# Nanobody substitutions against a Latilactobacillus curvatus MSCRAMM family protein

The target is an MSCRAMM family protein from Latilactobacillus curvatus.

Target sequence: MNIDEDIHFNYQQQAGNIEVNVMDSDTQAKLAGVKMAIASVKTPSQKRTTTTDADGVAHWSDLAVGQYKLTVEEMLPNYVVNGLSEQLMNVNNGETAQLMLTARRQTGAFQIHSTSESGRMIPNVSYQVDALDGSPQRTVQTNEAGVAALTGLNEAVYG

Starting nanobody (VHH), numbered sequentially along the chain: QVQLVETGGGLVQAGGSLRLSCAASGRTFSIFLMAWFRQAPGTEREFVALINWKDTTNYADSVKGRFVISRDNDKNMAYLQMNSLKSEDTAIYYCGADLNYAFNYNGYNYDMDYWGQGTQVTVSS

This is the structural model for those sequences.
Amino acid sequence: MNIDEDIHFNYQQQAGNIEVNVMDSDTQAKLAGVKMAIASVKTPSQKRTTTTDADGVAHWSDLAVGQYKLTVEEMLPNYVVNGLSEQLMNVNNGETAQLMLTARRQTGAFQIHSTSESGRMIPNVSYQVDALDGSPQRTVQTNEAGVAALTGLNEAVYG
Amino acid sequence: QVQLVETGGGLVQAGGSLRLSCAASGRTFSIFLMAWFRQAPGTEREFVALINWKDTTNYADSVKGRFVISRDNDKNMAYLQMNSLKSEDTAIYYCGADLNYAFNYNGYNYDMDYWGQGTQVTVSS
């Protein structure tokens, strides 16, 4: 092929792409349905939003070269991002900037306040917490301030 | 959480080869970006090579064509095969690992989540 004879062109603008992979850090499951946005640092009000696909991938193309801020707009229910919730990324000409973002299933937590009829805090009281979905029973004990925290909960309904 | 241990350093003649190993323990290794850095006395730590979760690799220009990074997810190992070694390659070599990373073709910024203790490589003339 002679280069002088191939006149099909659109000059490539100085542009690149961003690709974000989102995974569960414990199971390595690919997380689809995560809503994410990027915006150039120079024009932060001009967001481009997308949602991760079935492979856990969000992609933005034809981005002007420069620095971008990536944000997680809406994470899946009961998940939290590991590390920073915002990321700065550089987009270079003709390249795809890649990010692996990981998240973990947020364990449910609540506090039980043990108080007397008079409102005094009652320390060292044990409570049994049953999940309605058949998950194992848990036992928690109030501390010296009369507070017990329960962590590591599933999405189950508790009573 | 994650511990990294480098092995395989030592003394080698110029033109020789060494293979460095990085053993990771703790969490699942396969989603980490793994990288090698090195530091000679009186210098800043410099990037050598990286490999991401898709086995995409990148190398510093000074080692391109001579060094090969690889990983074995079943054994939680990363490797650096160093060939055609030069005296300029003498340094302490560090393994690093990162979970949340932006892969840039030119400039991983040295802010790794985990670091090993390092292994000495000495290349004699």

The structures and binding effects here, however plausible, are computed predictions rather than measurements.

## K54Y, N100Y and F103H

Problem: What happens to predicted binding when the starting nanobody carries K54Y in CDR2, with N100Y and F103H in CDR3?

Solution: Predicted binding deteriorates, so the starting design remains the baseline. Neither design can be placed reliably on the target, leaving no contacts to explain the decline or assign it to one substitution.

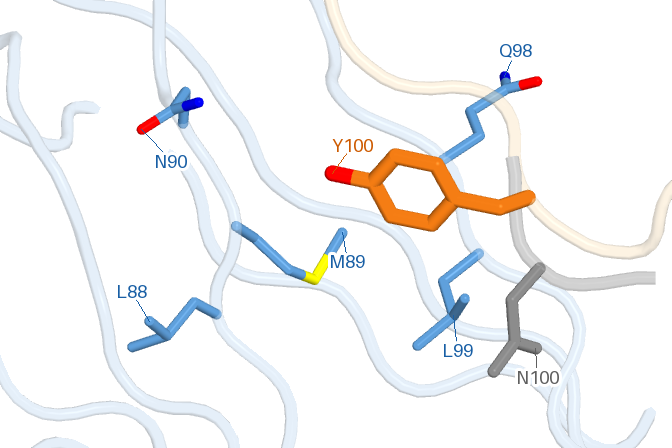
N100Y near target L88, M89, N90, Q98 and L99, with the old binder laid onto the new pose (old side chain gray, new one orange, target residues blue). Throughout, dashed lines are the polar contacts of just the one model drawn; a bond that most other predictions lack is treated as absent in the text.

## R27N

Problem: Is the R27N variant predicted to be a poorer binder than the baseline?

Solution: No, it is modelled as roughly equivalent, and the baseline stays. This CDR1 position trades a positive charge for a shorter, neutral amide, but the binder's placement remains uncertain.

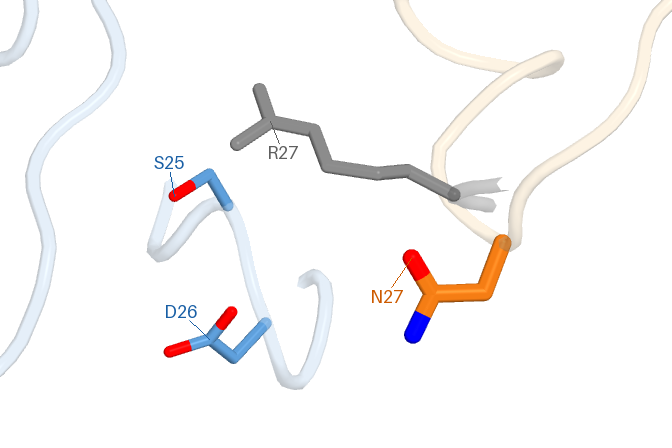
R27N with target S25 and D26.

## W53F

Problem: True or false: W53F would boost the binder's predicted affinity.

Solution: False; predicted affinity stays about level, and tryptophan is retained. Phenylalanine keeps CDR2 aromatic while shrinking the ring and removing a hydrogen-bond donor. Neither residue has dependable contacts to compare.

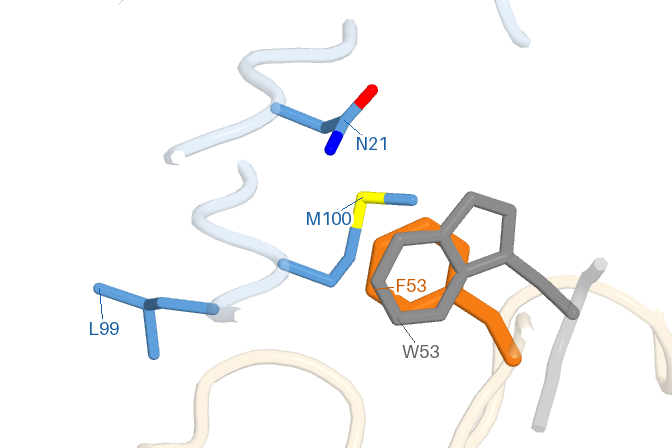
W53F with target N21, L99 and M100.

## N100R

Problem: What happens to predicted binding when the binder carries N100R?

Solution: Predicted binding deteriorates, and asparagine stays. A compact amide in CDR3 becomes a long, charged side chain. Size or charge could be responsible, but without a trustworthy pose the cause is unresolved.

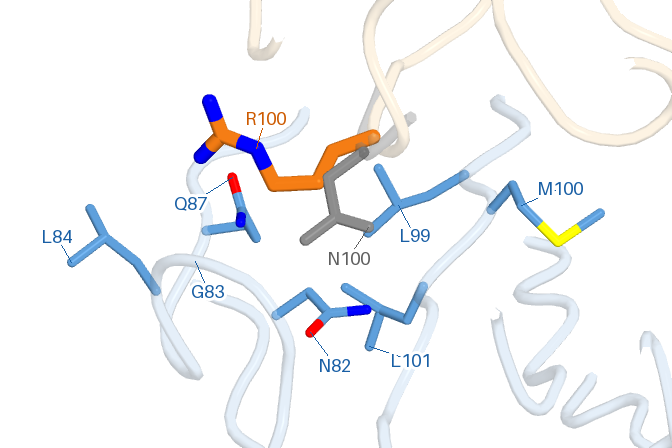
N100R with target N82, G83, L84, Q87, L99, M100 and L101.

## K54Y

Problem: Is the variant with K54Y alone predicted to be a poorer binder than the baseline?

Solution: Yes, it is modelled as a poorer binder and is set aside. Replacing this CDR2 lysine with an aromatic ring may therefore have contributed to the earlier triple variant's decline. No reliable contacts show why.

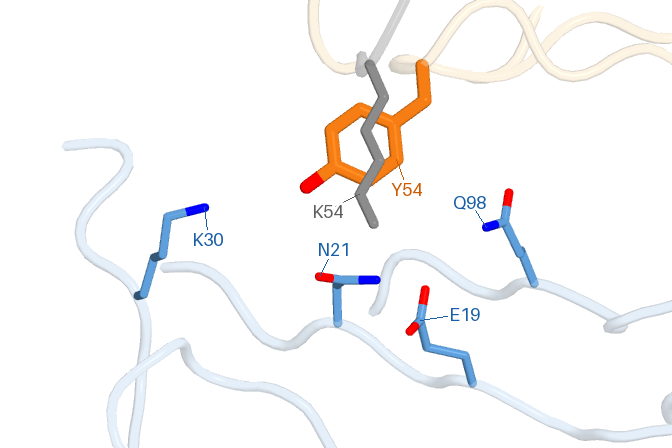
K54Y with target E19, N21, K30 and Q98.

## L99F

Problem: True or false: L99F would raise the binder's predicted affinity.

Solution: False; predicted affinity hardly moves, so leucine stays. The CDR3 side chain becomes larger and aromatic while remaining hydrophobic, and the binder still has no settled position on the target.

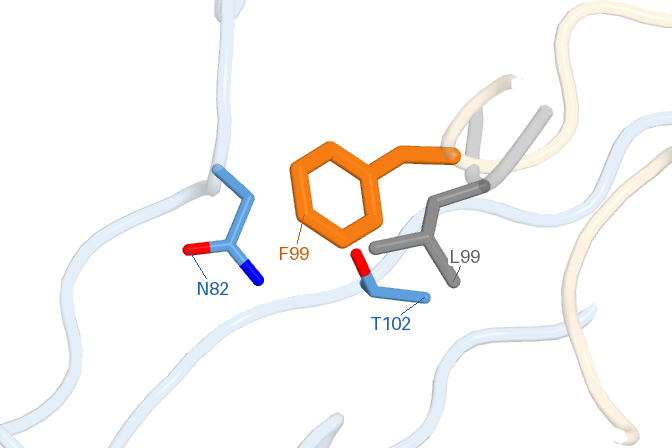
L99F with target N82 and T102.

## T28I

Problem: What happens to predicted binding when the binder carries T28I?

Solution: It probably stays level, and the baseline is unchanged. Isoleucine preserves threonine's branching in CDR1 but replaces its hydroxyl with hydrocarbon. No dependable interface emerges with either residue.

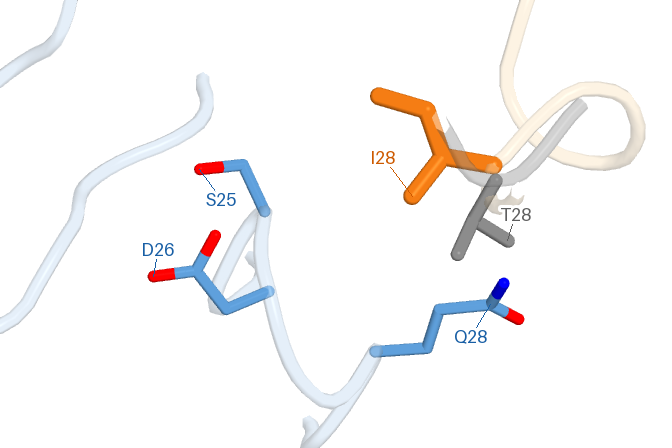
T28I with target S25, D26 and Q28.

## Y101W

Problem: Is the Y101W variant expected to bind more poorly than the baseline?

Solution: No, its expected binding is about the same, and tyrosine is kept. Tryptophan offers CDR3 a broader aromatic surface, but with both poses uncertain, this says little about the fit of either ring.

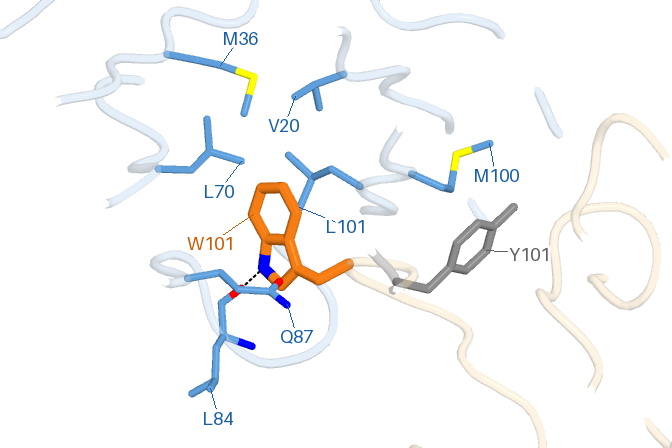
Y101W with target V20, M36, L70, L84, Q87, M100 and L101.

## Y105K

Problem: True or false: Y105K would boost the binder's predicted affinity.

Solution: False; predicted affinity stays about level, and the substitution is not adopted. The CDR3 tyrosine has no reliable placement, whereas the lysine rests against target E95. Their opposite charges are compatible, but the modelled contact is only packing and brings no clear gain.

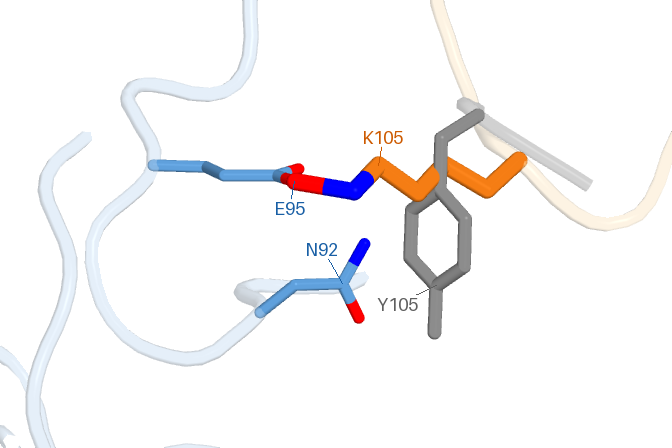
Y105K with target N92 and E95, the old binder laid onto the new pose.

## N52E, L99M and F103T

Problem: What happens to predicted binding when the binder carries N52E in CDR2, with L99M and F103T in CDR3?

Solution: Predicted binding improves greatly, and this variant becomes the baseline. A defined pose replaces the uncertain one. Binder M99 lies against target N82, and its backbone hydrogen-bonds to target T102. Binder T103 pairs backbone to backbone with target Q98, makes a further hydrogen bond to that residue's backbone and packs against it. Binder E52 has no persistent target contact.

Threonine is small, polar and comfortable in extended backbones, so it plausibly suits the target strand containing Q98. Because the substitutions arrive together, however, none can take the credit alone.

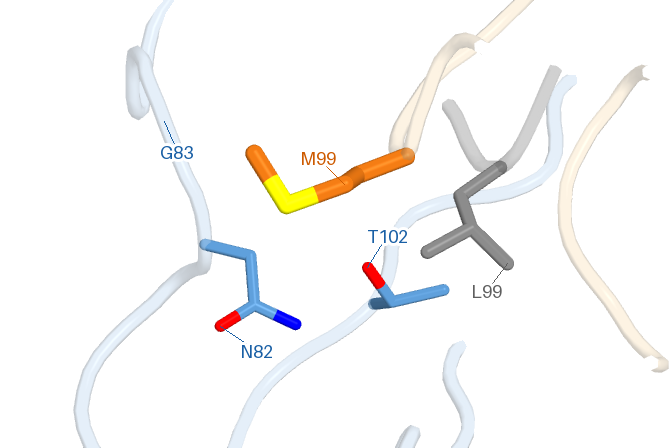
L99M with target N82, G83 and T102.

## E52I

Problem: Is the E52I variant predicted to be a poorer binder than the new baseline?

Solution: No, it is modelled as a far better binder and takes over as the baseline. Neither glutamate nor isoleucine at this CDR2 position touches the target consistently. The only new proximity puts binder R27 near target R104, a pairing of like charges, so the contacts do not explain the gain. Exchanging a charge for a hydrophobic side chain may help organize the binder's own loops.

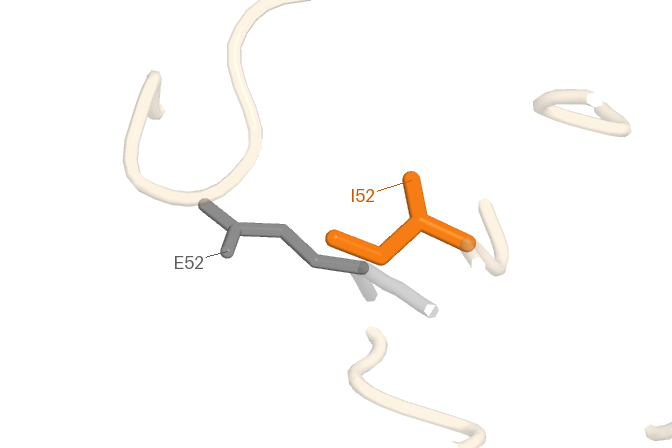
E52I, with no target residue close enough to be drawn.

## I31V

Problem: True or false: I31V would increase the binder's predicted affinity.

Solution: True, predicted affinity goes up, and valine joins the baseline. In CDR1, isoleucine packs against target M23, S25, Q28 and T102. Valine keeps M23, S25 and Q28 but touches target M100 in place of T102, while binder W53 gains contact with target Q28. The shorter hydrophobic side chain may let CDR1 and CDR2 settle more closely around this patch.

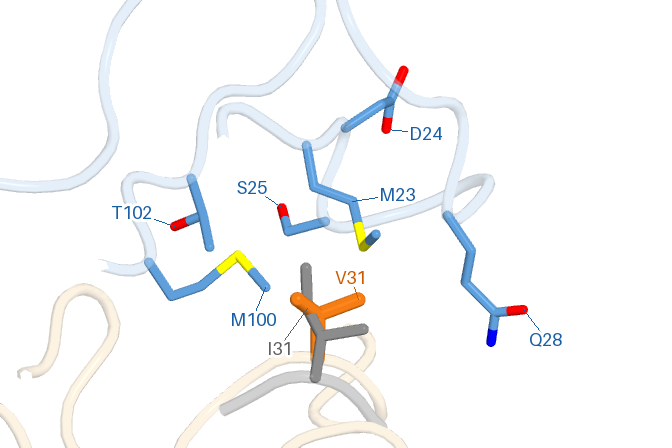
I31V with target M23, D24, S25, Q28, M100 and T102.

## M99V

Problem: What happens to predicted binding when the binder carries M99V?

Solution: Predicted binding deteriorates sharply, so methionine stays. Valine preserves this CDR3 position's packing on target N82 and its backbone hydrogen bond to target T102. However, the pose shifts, and neighbouring binder N100 loses a hydrogen bond to target T102. Methionine's long, unbranched chain may allow a loop geometry that short, branched valine disturbs.

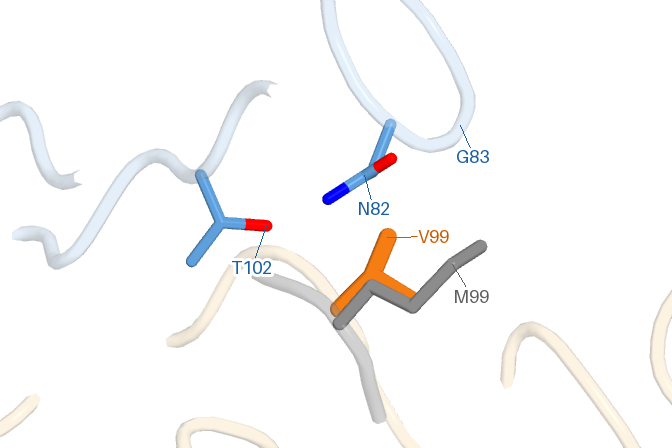
M99V with target N82, G83 and T102.

## Y101F

Problem: Is the Y101F variant predicted to be a poorer binder than the baseline?

Solution: Yes, it is modelled as far poorer and is dropped. Binder Y101 in CDR3 packs against target M100 and shares a backbone-to-backbone hydrogen bond with it. With phenylalanine, the pose is no longer reliable. Only the hydroxyl is removed, which suggests that it matters, although the contacts reveal no target partner for it.

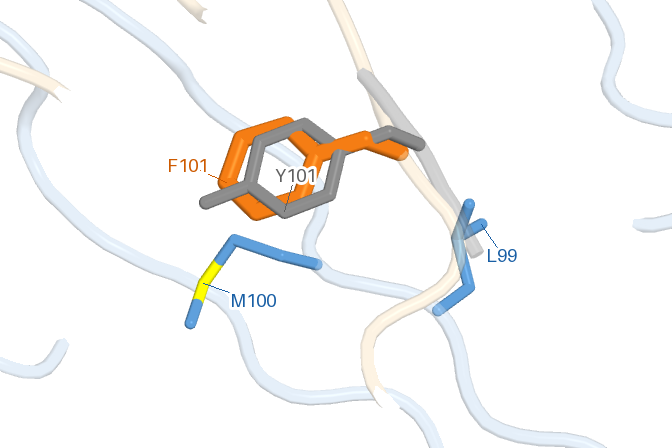
Y101F with target L99 and M100.

## Y101G

Problem: True or false: Y101G would boost the binder's predicted affinity.

Solution: False; predicted affinity falls steeply, and tyrosine stays. Glycine could in principle keep the backbone bond to target M100, but no dependable pose remains. Removing the ring eliminates a packing surface and probably loosens CDR3 where it pairs with the target strand.

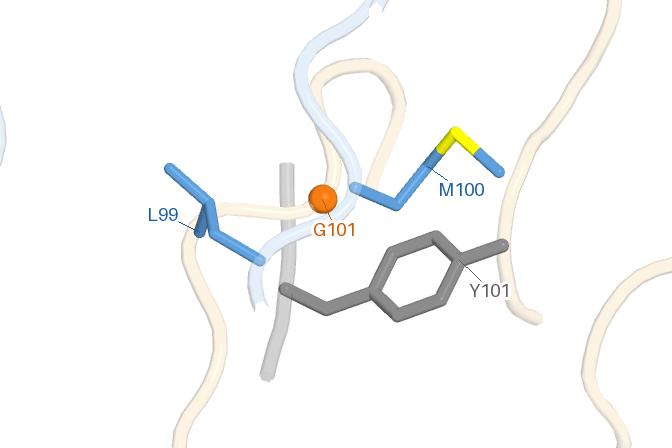
Y101G with target L99 and M100, the variant laid onto the earlier design's pose.

## T103R

Problem: What happens to predicted binding when the binder carries T103R?

Solution: Predicted binding deteriorates greatly, and threonine is retained. In the baseline, this CDR3 residue pairs with the backbone of target Q98, makes another hydrogen bond to Q98 and packs against target M100. Arginine leaves the binder without a reliable placement, perhaps because it is too long for such a close approach. Phenylalanine and histidine, also larger than threonine, likewise appear here only in designs with uncertain poses.

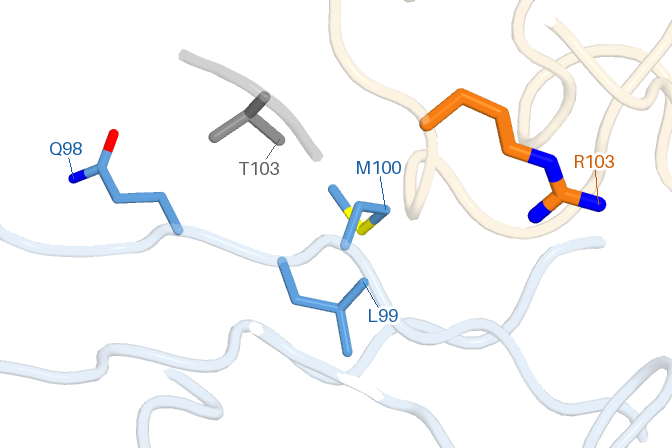
T103R with target Q98, L99 and M100, the variant laid onto the earlier design's pose.

## F32H

Problem: Is the F32H variant expected to bind more poorly than the baseline?

Solution: Yes, its expected binding is much weaker, so phenylalanine stays. Binder F32 in CDR1 rests against target S25 and T102, whereas the histidine variant cannot be placed with confidence. Although both target residues carry hydroxyls, this spot seems to prefer a nonpolar ring to a smaller, polar one.

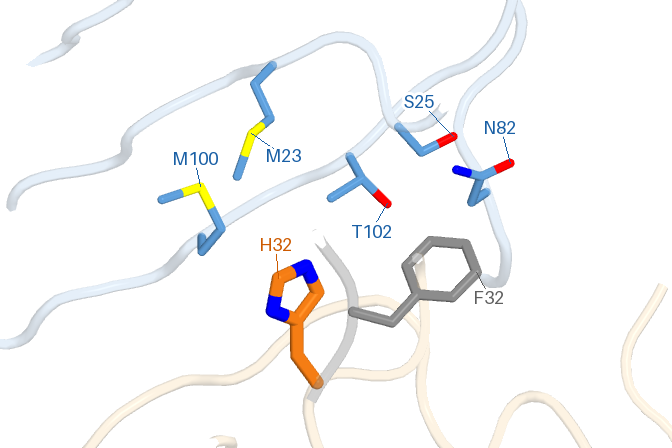
F32H with target M23, S25, N82, M100 and T102.

## Y101M

Problem: True or false: Y101M would raise the binder's predicted affinity.

Solution: False; predicted affinity drops substantially, and the baseline stands. Tyrosine's packing and backbone pairing with target M100 give way to an uncertain pose. Together with the phenylalanine and glycine results, this suggests that CDR3 needs both the ring and its polar tip here. Tryptophan's neutral result comes from a design with no settled pose, so it cannot establish whether that residue would serve.

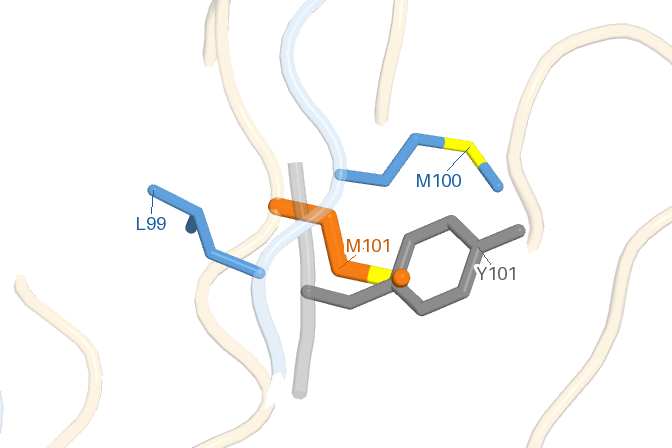
Y101M with target L99 and M100.

## What this target wants from a binder

The best design overall carries I31V, N52I, L99M and F103T relative to the start. It has a confidently modelled interface and far better predicted binding.

Final sequence: QVQLVETGGGLVQAGGSLRLSCAASGRTFSVFLMAWFRQAPGTEREFVALIIWKDTTNYADSVKGRFVISRDNDKNMAYLQMNSLKSEDTAIYYCGADMNYATNYNGYNYDMDYWGQGTQVTVSS

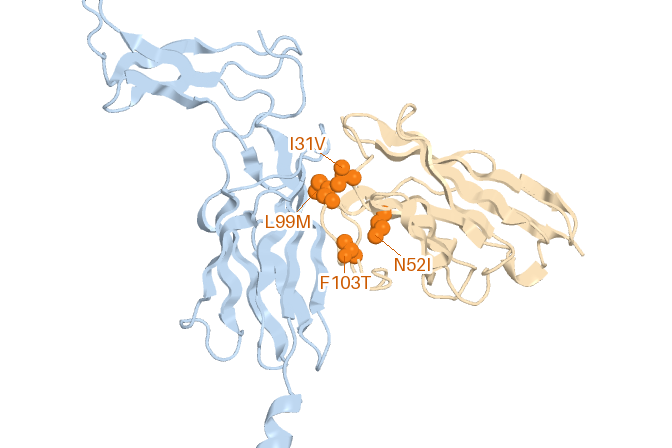
The whole final complex, with the target pale blue, the binder pale orange and the side chains that differ from the start as orange spheres.

The predictions favor a CDR3 that runs along the target strand from T96 to T102. Binder Y101 and T103 pair with the backbones of target M100 and Q98, with tyrosine preferred at 101 and a compact, polar threonine at 103. Flexible methionine at binder position 99 lies against target N82. Binder N100 hydrogen-bonds to target N82 and T102 and packs on L101, while binder N104 bonds to the backbone of target T96.

Beside this strand, the predictions favor hydrophobic packing: a small valine at binder position 31 against target M23, S25, Q28 and M100, and phenylalanine at 32 against target S25 and T102. Binder W53 covers target M23, Q28 and M100, and binder R27 and S30 add hydrogen bonds to target N82 and Q28, respectively, though substitutions in this pose do not test those roles. At binder position 52, isoleucine is strongly preferred to glutamate despite making no lasting target contact.

In the binder, the predictions argue against histidine at 32, valine at 99, arginine at 103, and phenylalanine, glycine or methionine at 101. Tyrosine at 54 and arginine at 100 are also disfavored, though only in the starting design, whose pose is uncertain.